The target is a START-like domain-containing protein from Bacteroidota.

Target sequence: MNKTKLELEYIINTSPIILFNCLTTASGLSEWFCDDVNLKDDKFTFFWDGSEETAVLKSIRKGESVKFKWEEDEDENTFFEMTIRIDDLTKEVALIVTDFFEGEDEEEELRLLWDNNIHKLKQAIGG

Starting binder sequence: SERLKRIGEKAKFMFRVASAIERASGDEAEKRAMRTIMGLLKIVMRGVEEGDLRAAIAEAKRLLGDPDPYVRRMAAVILRILQ

Folding the sequences together gives this model.
Amino acid sequence: MNKTKLELEYIINTSPIILFNCLTTASGLSEWFCDDVNLKDDKFTFFWDGSEETAVLKSIRKGESVKFKWEEDEDENTFFEMTIRIDDLTKEVALIVTDFFEGEDEEEELRLLWDNNIHKLKQAIGG
Amino acid sequence: SERLKRIGEKAKFMFRVASAIERASGDEAEKRAMRTIMGLLKIVMRGVEEGDLRAAIAEAKRLLGDPDPYVRRMAAVILRILQ
């Protein structure tokens, strides 16, 4: 199997603390990423209107990043990760999304996935 | 089988894409198109679990006649994956 890394950058007009909570908590993720989240130990089960998928929390760096691995993903080298970066000079807050796609046809779909997820995130944060 | 597993993985990915668009959209026609595609993908995922794709193939073929051009295009894509 051959997976390709995609890195996306989004400017998020919010505090890093608010953003981090939206990325790392069941209640936060359910505001934008999915319909609902069941959290047990290190496993996040995400629900989308009759579909569910479980990801394992691989790492978390407080205030900075969170990395997940889909439980059914057999590729040892793939994950999805969200990293908060703050520009030292402008104090602009950026969200860096890293994810992987399979095959030439899936890049645009993965971009659509994240573009729409982040659009929803911006709406949730902005109220 | 390995083929059914890969079909299931593709269906789950496509479902997440459709769900993300549906959740973010302010256009009721787009939301309905996404829900229609999600419905087909639920049938695909059930077919993978049961080892029988006949219902999924039938629904994909039915949706080739849907009034929404995006639904027709996605039904064709999904039908190719199933065959």
């Amino acid at each position: 199997m051959n997976k390709t890394k995609l890195e996306l950058e989004y400017i998020i007009n919010t505090s890093p603390i608010i953003l981090f909570n939206c990325l790392t908590t069941a209640s936060g993720l359910s505001e934008w990423f999915c319909d609902d989240v069941n959290l047990k130990d290190d496993k996040f089960t995400f629900f989308w209107d009759g579909s569910e998928e479980t990801a394992v929390l691989k790492s978390i760096r407080k205030g900075e990043s969170v990395k997940f691995k889909w439980e059914e993903d057999e590729d040892e080298n793939t994950f999805f990760e969200m990293t908060i970066r703050i520009d030292d000079l402008t104090k602009e807050v950026a969200l860096i999304v890293t994810d992987f796609f399979e095959g030439e046809d899936e890049e645009e779909e993965l971009r659509l996935l994240w573009d729409n997820n982040i659009h929803k995130l911006k709406q949730a944060i902005g109220g | 089988s390995e083929r059914l597993k890969r079909i299931g993985e593709k269906a789950k990915f496509m479902f997440r894409v459709a769900s993300a668009i549906e959740r973010a959209s302010g256009d009721e026609a787009e939301k309905r198109a996404m829900r229609t595609i999600m419905g087909l993908l639920k049938i695909v995922m059930r077919g993978v679990e049961e080892g029988d794709l006949r219902a999924a193939i039938a629904e994909a073929k039915r949706l080739l006649g849907d009034p929404d051009p995006y639904v027709r295009r996605m039904a064709a894509v999904i039908l190719r994956i199933l065959q």

All structures and changes in binding described here are computed predictions, and none has been checked by experiment.

Q: How does the binder edit pair F15→Y/A24→T alter recognition of the target?

A: Predicted recognition becomes much worse. On the binder's first helix, Y15 keeps the old ring's contacts with target W48 and S51 and adds a hydrogen bond to the W48 backbone. T24 hydrogen-bonds to target N116, which alanine only rested against, and reaches H119 and K120. Binder M38 leaves target D49, but the contacts do not readily explain so large a drop. The starting design remains the incumbent, the best so far and the base for the next edits.

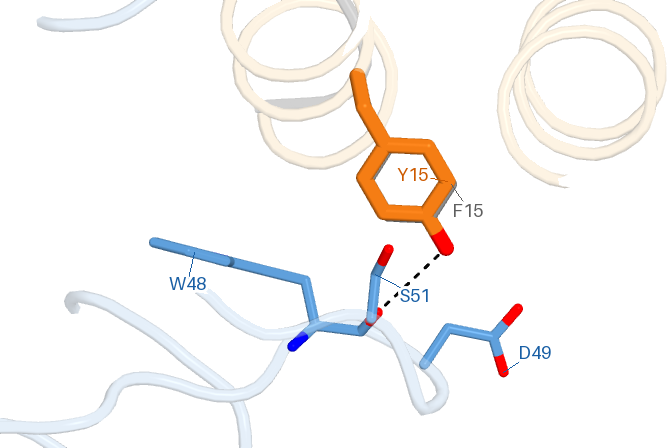
F15→Y beside target W48, D49 and S51, with the old side chain in gray, the new one in orange and target residues in blue. Dashes in these pictures mark polar contacts in a single prediction; some don't hold up in repeat predictions, and the text doesn't count them.

Q: What happens to binding if we go with E9→R?

A: It is predicted to improve. On helix 1, the old glutamate grazes target E72, and the arginine grazes E72 and E74. Replacing a negative charge with a positive one near these acids probably helps even without close contact, although binder K5 loses its salt bridge to target E74. E9→R joins the incumbent.

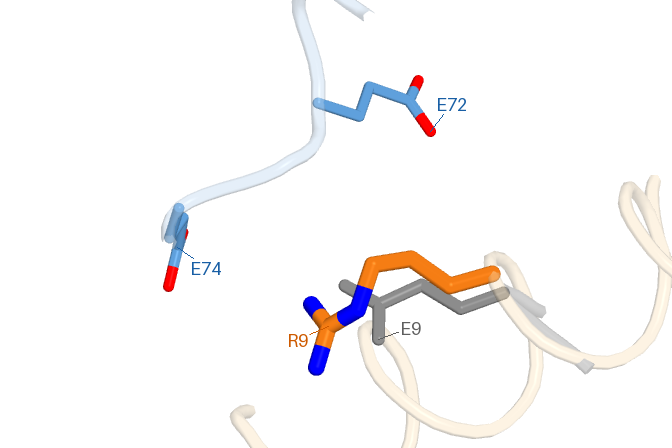
E9→R near target E72 and E74.

Q: Is S19→A/I21→P predicted to strengthen or weaken binding?

A: It is predicted to weaken it greatly. A19 gives up the serine's contact with target W48, while P21, like the isoleucine, only brushes target N116. Binder R23 also loses its hydrogen bonds to the backbone of target W32 and C34. Proline may distort helix 1, though its effect cannot be separated from the alanine's.

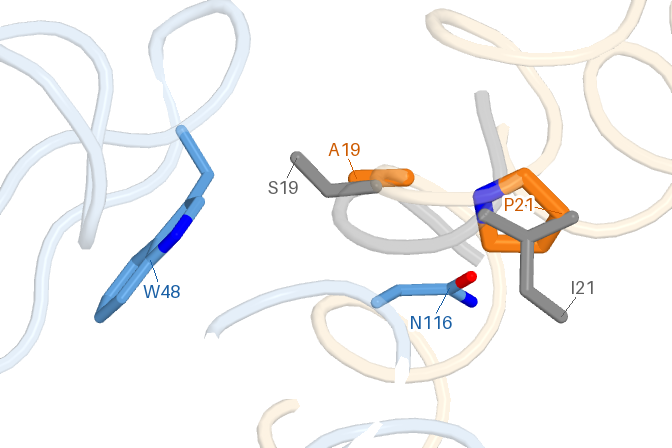
S19→A/I21→P with target W48 and N116.

Q: Is F13→R favourable or unfavourable for binding?

A: Strongly unfavourable, by prediction. In the middle of helix 1, F13 lies against target E106, E109 and L110. Arginine forms salt bridges with those glutamates but abandons the leucine, and binder K10 loses its own bridge to E106. Even among acids, this spot seems to need a nonpolar surface more than another charge.

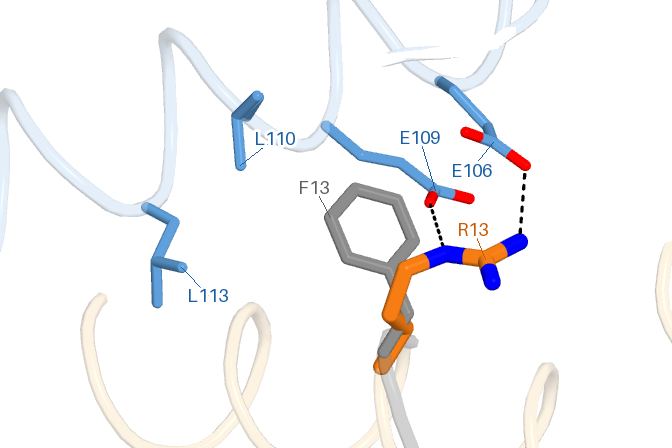
F13→R with target E106, E109, L110 and L113.

Q: Would R9→K/R16→I help or hurt the binder's grip on the target?

A: It would hurt the modelled grip badly. Binder R16 lies along target W48 and W70 and pairs with E53, whereas isoleucine keeps only W48. K9 loses the arginine's light touch on target E72 and E74. Position 16 is the likelier cause, since a short, uncharged side chain cannot serve both the aromatic rings and the acid.

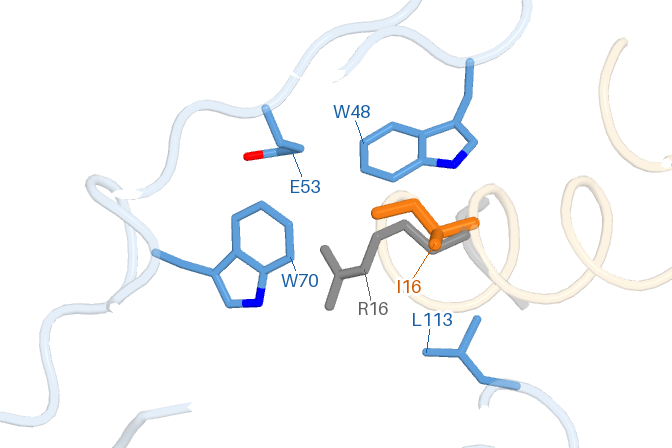
R16→I with target W48, E53, W70 and L113.

Q: Might K12→A/F13→Y be expected to bind better or more poorly?

A: Far poorer binding is expected. In the incumbent, K12 touches target E53 and pairs with E72, while F13 covers target E106, E109 and L110. The edited binder cannot be placed reliably on the target, so there are no new contacts to interpret, and neither edit can be singled out.

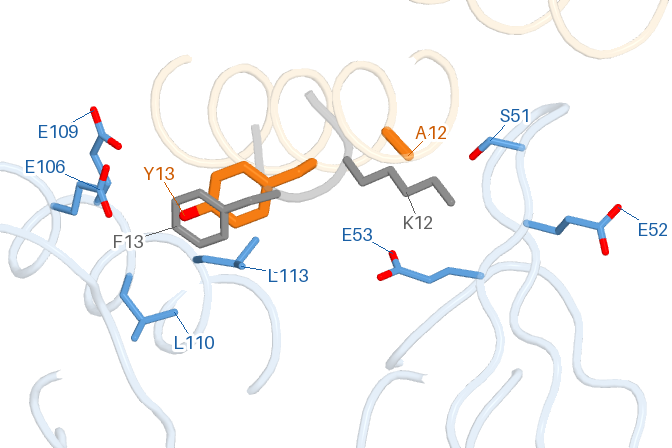
K12→A/F13→Y with target residues including E53, E106, E109 and L110.

Q: How does R23→F change the way the binder recognises the target?

A: Computed recognition worsens sharply. Late in helix 1, R23 hydrogen-bonds to the backbone of target W32 and C34 and forms a salt bridge with D35. Phenylalanine can do neither and settles against target K120 instead. Binder S19 and A24 lose contacts too, suggesting that the arginine anchors this end of the helix.

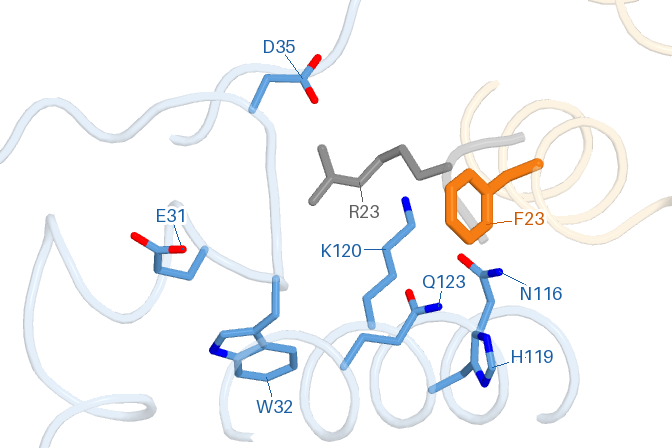
R23→F with target residues including W32, D35 and K120.

Q: What becomes of binding with K5→Y/M38→K?

A: Predicted binding improves. Where K5 only skims target E74, Y5 rests against it and hydrogen-bonds to the backbone of E72 and E74. On helix 2, K38 keeps the methionine's contact with target D49 and adds a salt bridge. Binder R9 also gains bridges to target E53 and E72. Either edit could account for the gain, and both enter the incumbent.

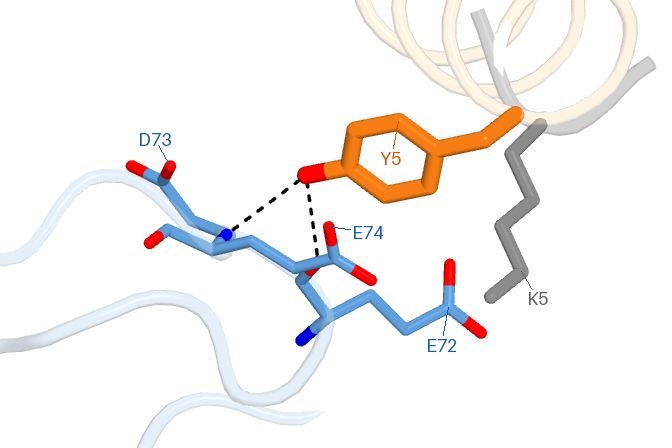
K5→Y with target E72, D73 and E74.

Q: Is K12→R/A24→Y predicted to strengthen or weaken binding?

A: Neither; predicted binding stays about the same. R12 moves the lysine's salt bridge from target E72 to E53. Y24 keeps the alanine's contacts with target N116 and H119 but trades K120 for Q123. These look like even exchanges, and the incumbent stands.

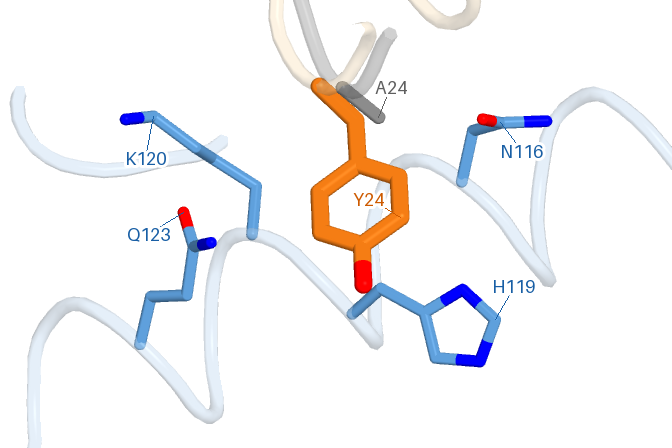
A24→Y with target N116, H119, K120 and Q123.

Q: Does K12→Q count as favourable or unfavourable?

A: Neither; it looks neutral in the prediction. Glutamine still leans on target E53 and replaces the salt bridge to E72 with a hydrogen bond. A long polar side chain apparently suffices here without a charge. The incumbent keeps K12.

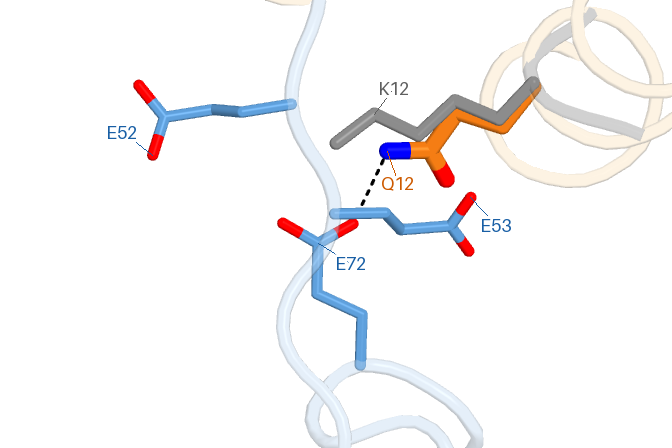
K12→Q with target E52, E53 and E72.

Q: Would R23→M tighten or loosen the binder's grip?

A: It is predicted to loosen it. Methionine gives up the backbone hydrogen bonds to target W32 and C34 and the salt bridge to D35, touching K120 instead. The drop is milder than with phenylalanine, but both results suggest that the arginine's charged, hydrogen-donating tip is what matters.

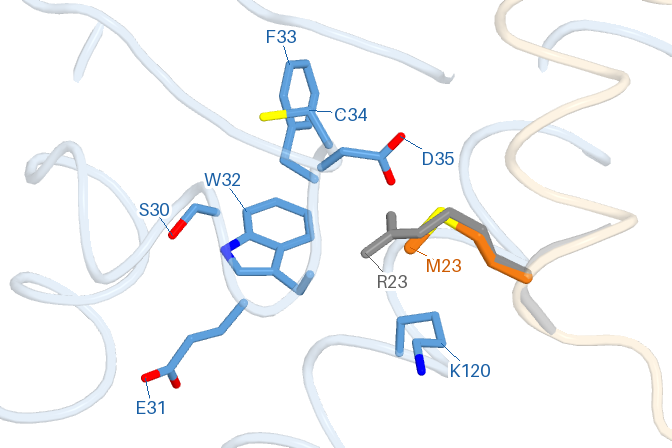
R23→M with target residues including W32, C34, D35 and K120.

Q: Should we expect M45→F/Y70→R to bind better or more poorly?

A: Better binding is expected. On helix 2, M45 hardly reaches target S51, whereas the phenylalanine sits against it. On helix 4, position 70 makes no lasting target contact before or after, though added positive charge may suit this acidic target from a distance. Binder M14, F15 and R16 gain packing against target E109, G50 and E53, respectively. The credit cannot be divided, and both edits pass into the incumbent.

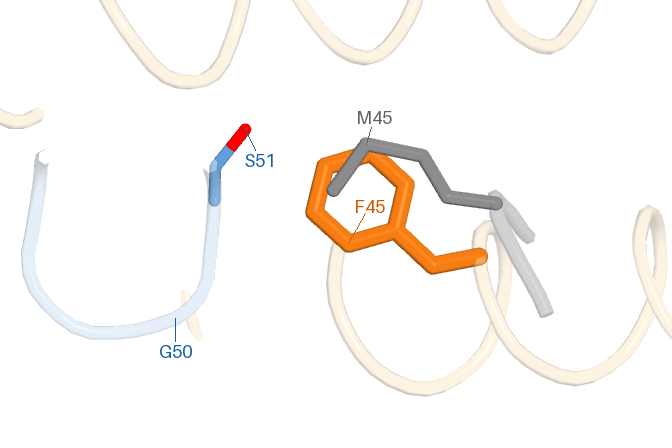
M45→F with target G50 and S51.

Q: How does V17→Y alter recognition of the target?

A: Modelled recognition worsens. The valine on helix 1 touches target E109, and tyrosine extends to L112 and L113 as well. Other contacts shift, with binder K12 losing its bridge to target E72 and binder I21 leaving target N116. The larger ring may gain surface at the cost of how the helix sits.

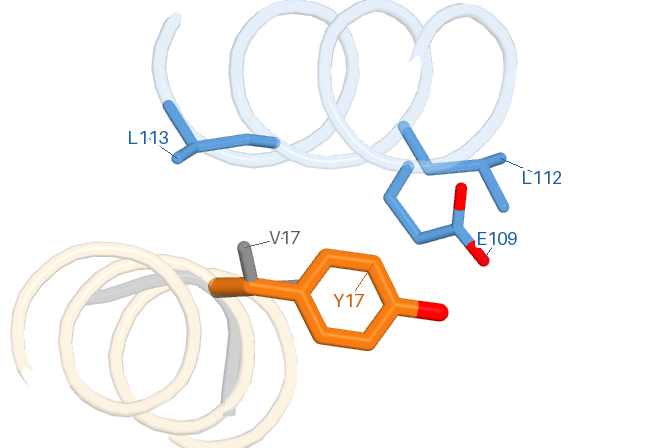
V17→Y with target E109, L112 and L113.

Q: What happens to binding if we try K10→H/I21→H?

A: It is predicted to get much weaker. Binder K10 forms salt bridges with target E102 and E106, while the shorter, mostly neutral histidine only touches and hydrogen-bonds to E106. H21 keeps little of the isoleucine's contact with target N116. Lost charge pairing is a plausible cause, though either edit may contribute.

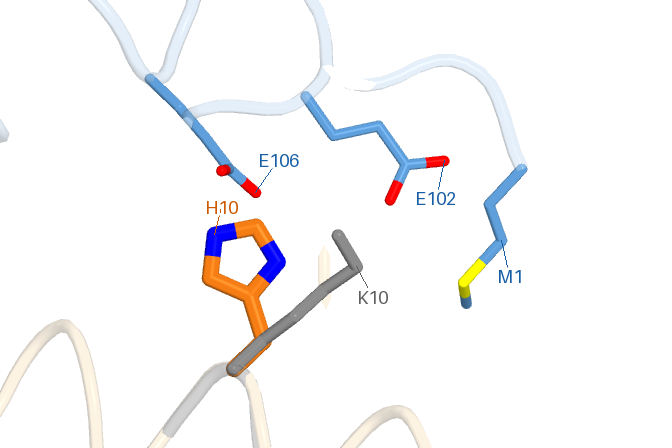
K10→H with target M1, E102 and E106.

Q: Is R6→K/F13→N predicted to strengthen or weaken binding?

A: It is predicted to weaken it severely. Binder position 6 has no stable target contact with either side chain. The small, polar N13, however, loses all of the ring's contacts with target E106, E109 and L110. Together with F13→R, this points to the missing phenylalanine as the probable cause.

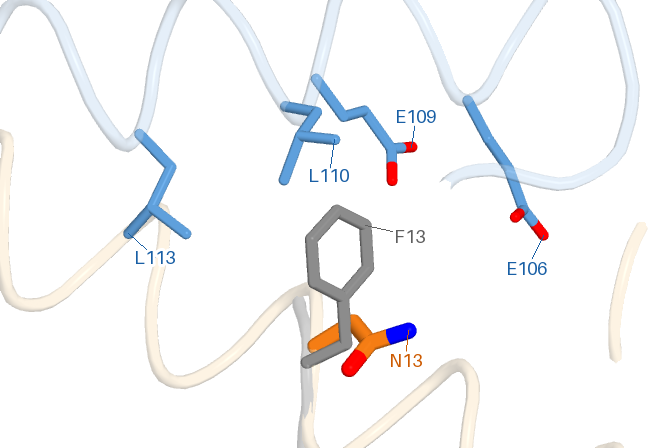
F13→N with target E106, E109, L110 and L113.

Q: Is M14→Y/A24→L favourable or unfavourable for binding?

A: The prediction is very unfavourable. Both larger side chains keep the old partners, target E109 for Y14 and target N116 and H119 for L24. Yet binder F15, A20 and I21 part from target G50, L113 and N116, respectively, as if helix 1 were nudged away. Tyrosine was tolerated at position 24 in an earlier design, so bulk there is unlikely to be the whole explanation.

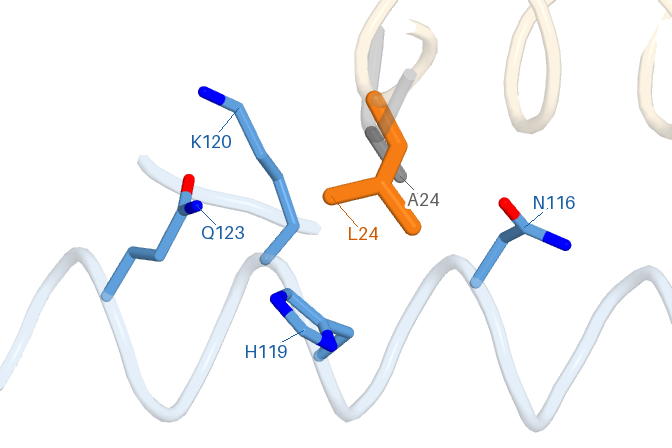
A24→L with target N116, H119, K120 and Q123.

Q: Would M14→N/A20→S help or hurt the binder's grip?

A: It would hurt the computed grip. N14 retains only a trace of the methionine's contact with target E109. S20 still meets target L113, as alanine does, but brings a hydroxyl to a nonpolar neighbour. Either change could make the packing less favourable.

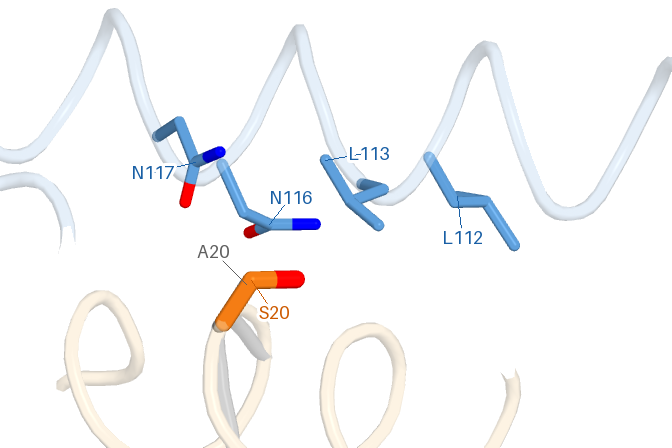
A20→S with target L112, L113, N116 and N117.

Q: Might Y5→K/R9→K be expected to bind better or more poorly?

A: Neither; similar binding is expected. K5 exchanges the tyrosine's contacts with target E72 and E74 for a salt bridge to E74. K9 rests against target E72, as the arginine does, and adds a hydrogen bond to its backbone. This acidic loop seems to accept several arrangements, and the incumbent stays.

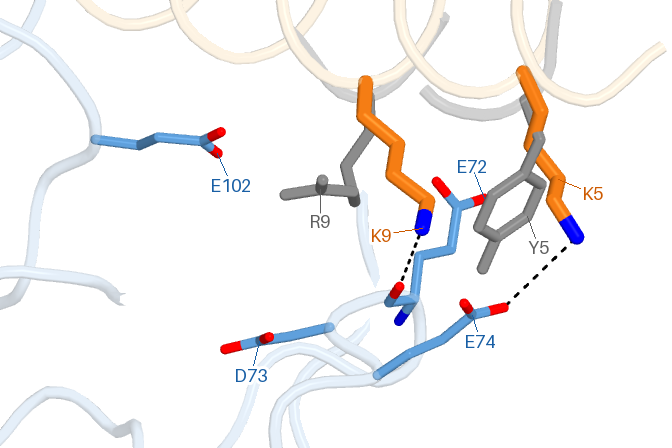
Y5→K/R9→K with target E72, D73, E74 and E102.

The best design overall carries K5→Y/E9→R/M38→K/M45→F/Y70→R and is predicted to bind far better than the starting design, with a confidently modelled interface.

Final binder sequence: SERLYRIGRKAKFMFRVASAIERASGDEAEKRAMRTIKGLLKIVFRGVEEGDLRAAIAEAKRLLGDPDPRVRRMAAVILRILQ

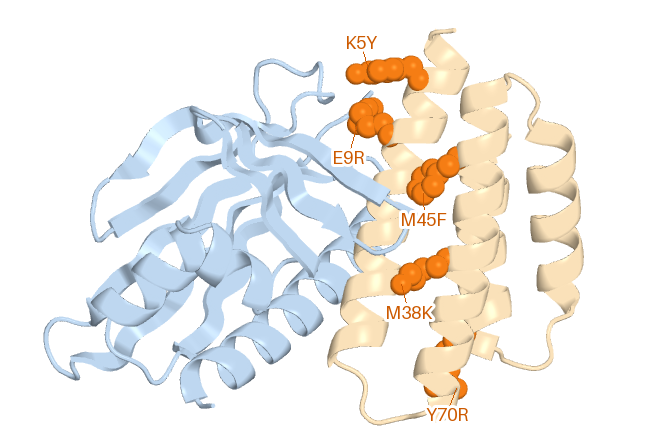
The final complex, with the target in pale blue, the binder in pale orange and side chains that differ from the start as orange spheres.

The predictions favour a binder whose first helix carries the interface, combining nonpolar packing with positive charge. The clearest preferences are for phenylalanine at binder position 13, against target E106, E109 and L110, and arginine at 23, reaching target D35 and the nearby backbone. Paired edits suggest also keeping binder R16 against target W48, W70 and E53, binder K10 by target E102 and E106, binder F15 on target W48, and binder A20 on target L113.

Around this core, the predictions favour a positive side chain over glutamate at binder position 9, while position 5 accepts tyrosine or lysine and position 12 accepts long polar residues. Binder K38, F45 and R70 each arrive in an improving pair, though of these only F45 holds a steady target contact in the final model. On helix 4, binder R73 and R80 pair with target E109 and D105.

The changes to avoid are replacing binder F13, making position 23 nonpolar, enlarging V17 to tyrosine and, probably, putting proline inside helix 1. New contacts at an edited position do not guarantee better predicted binding, especially when its neighbours lose theirs.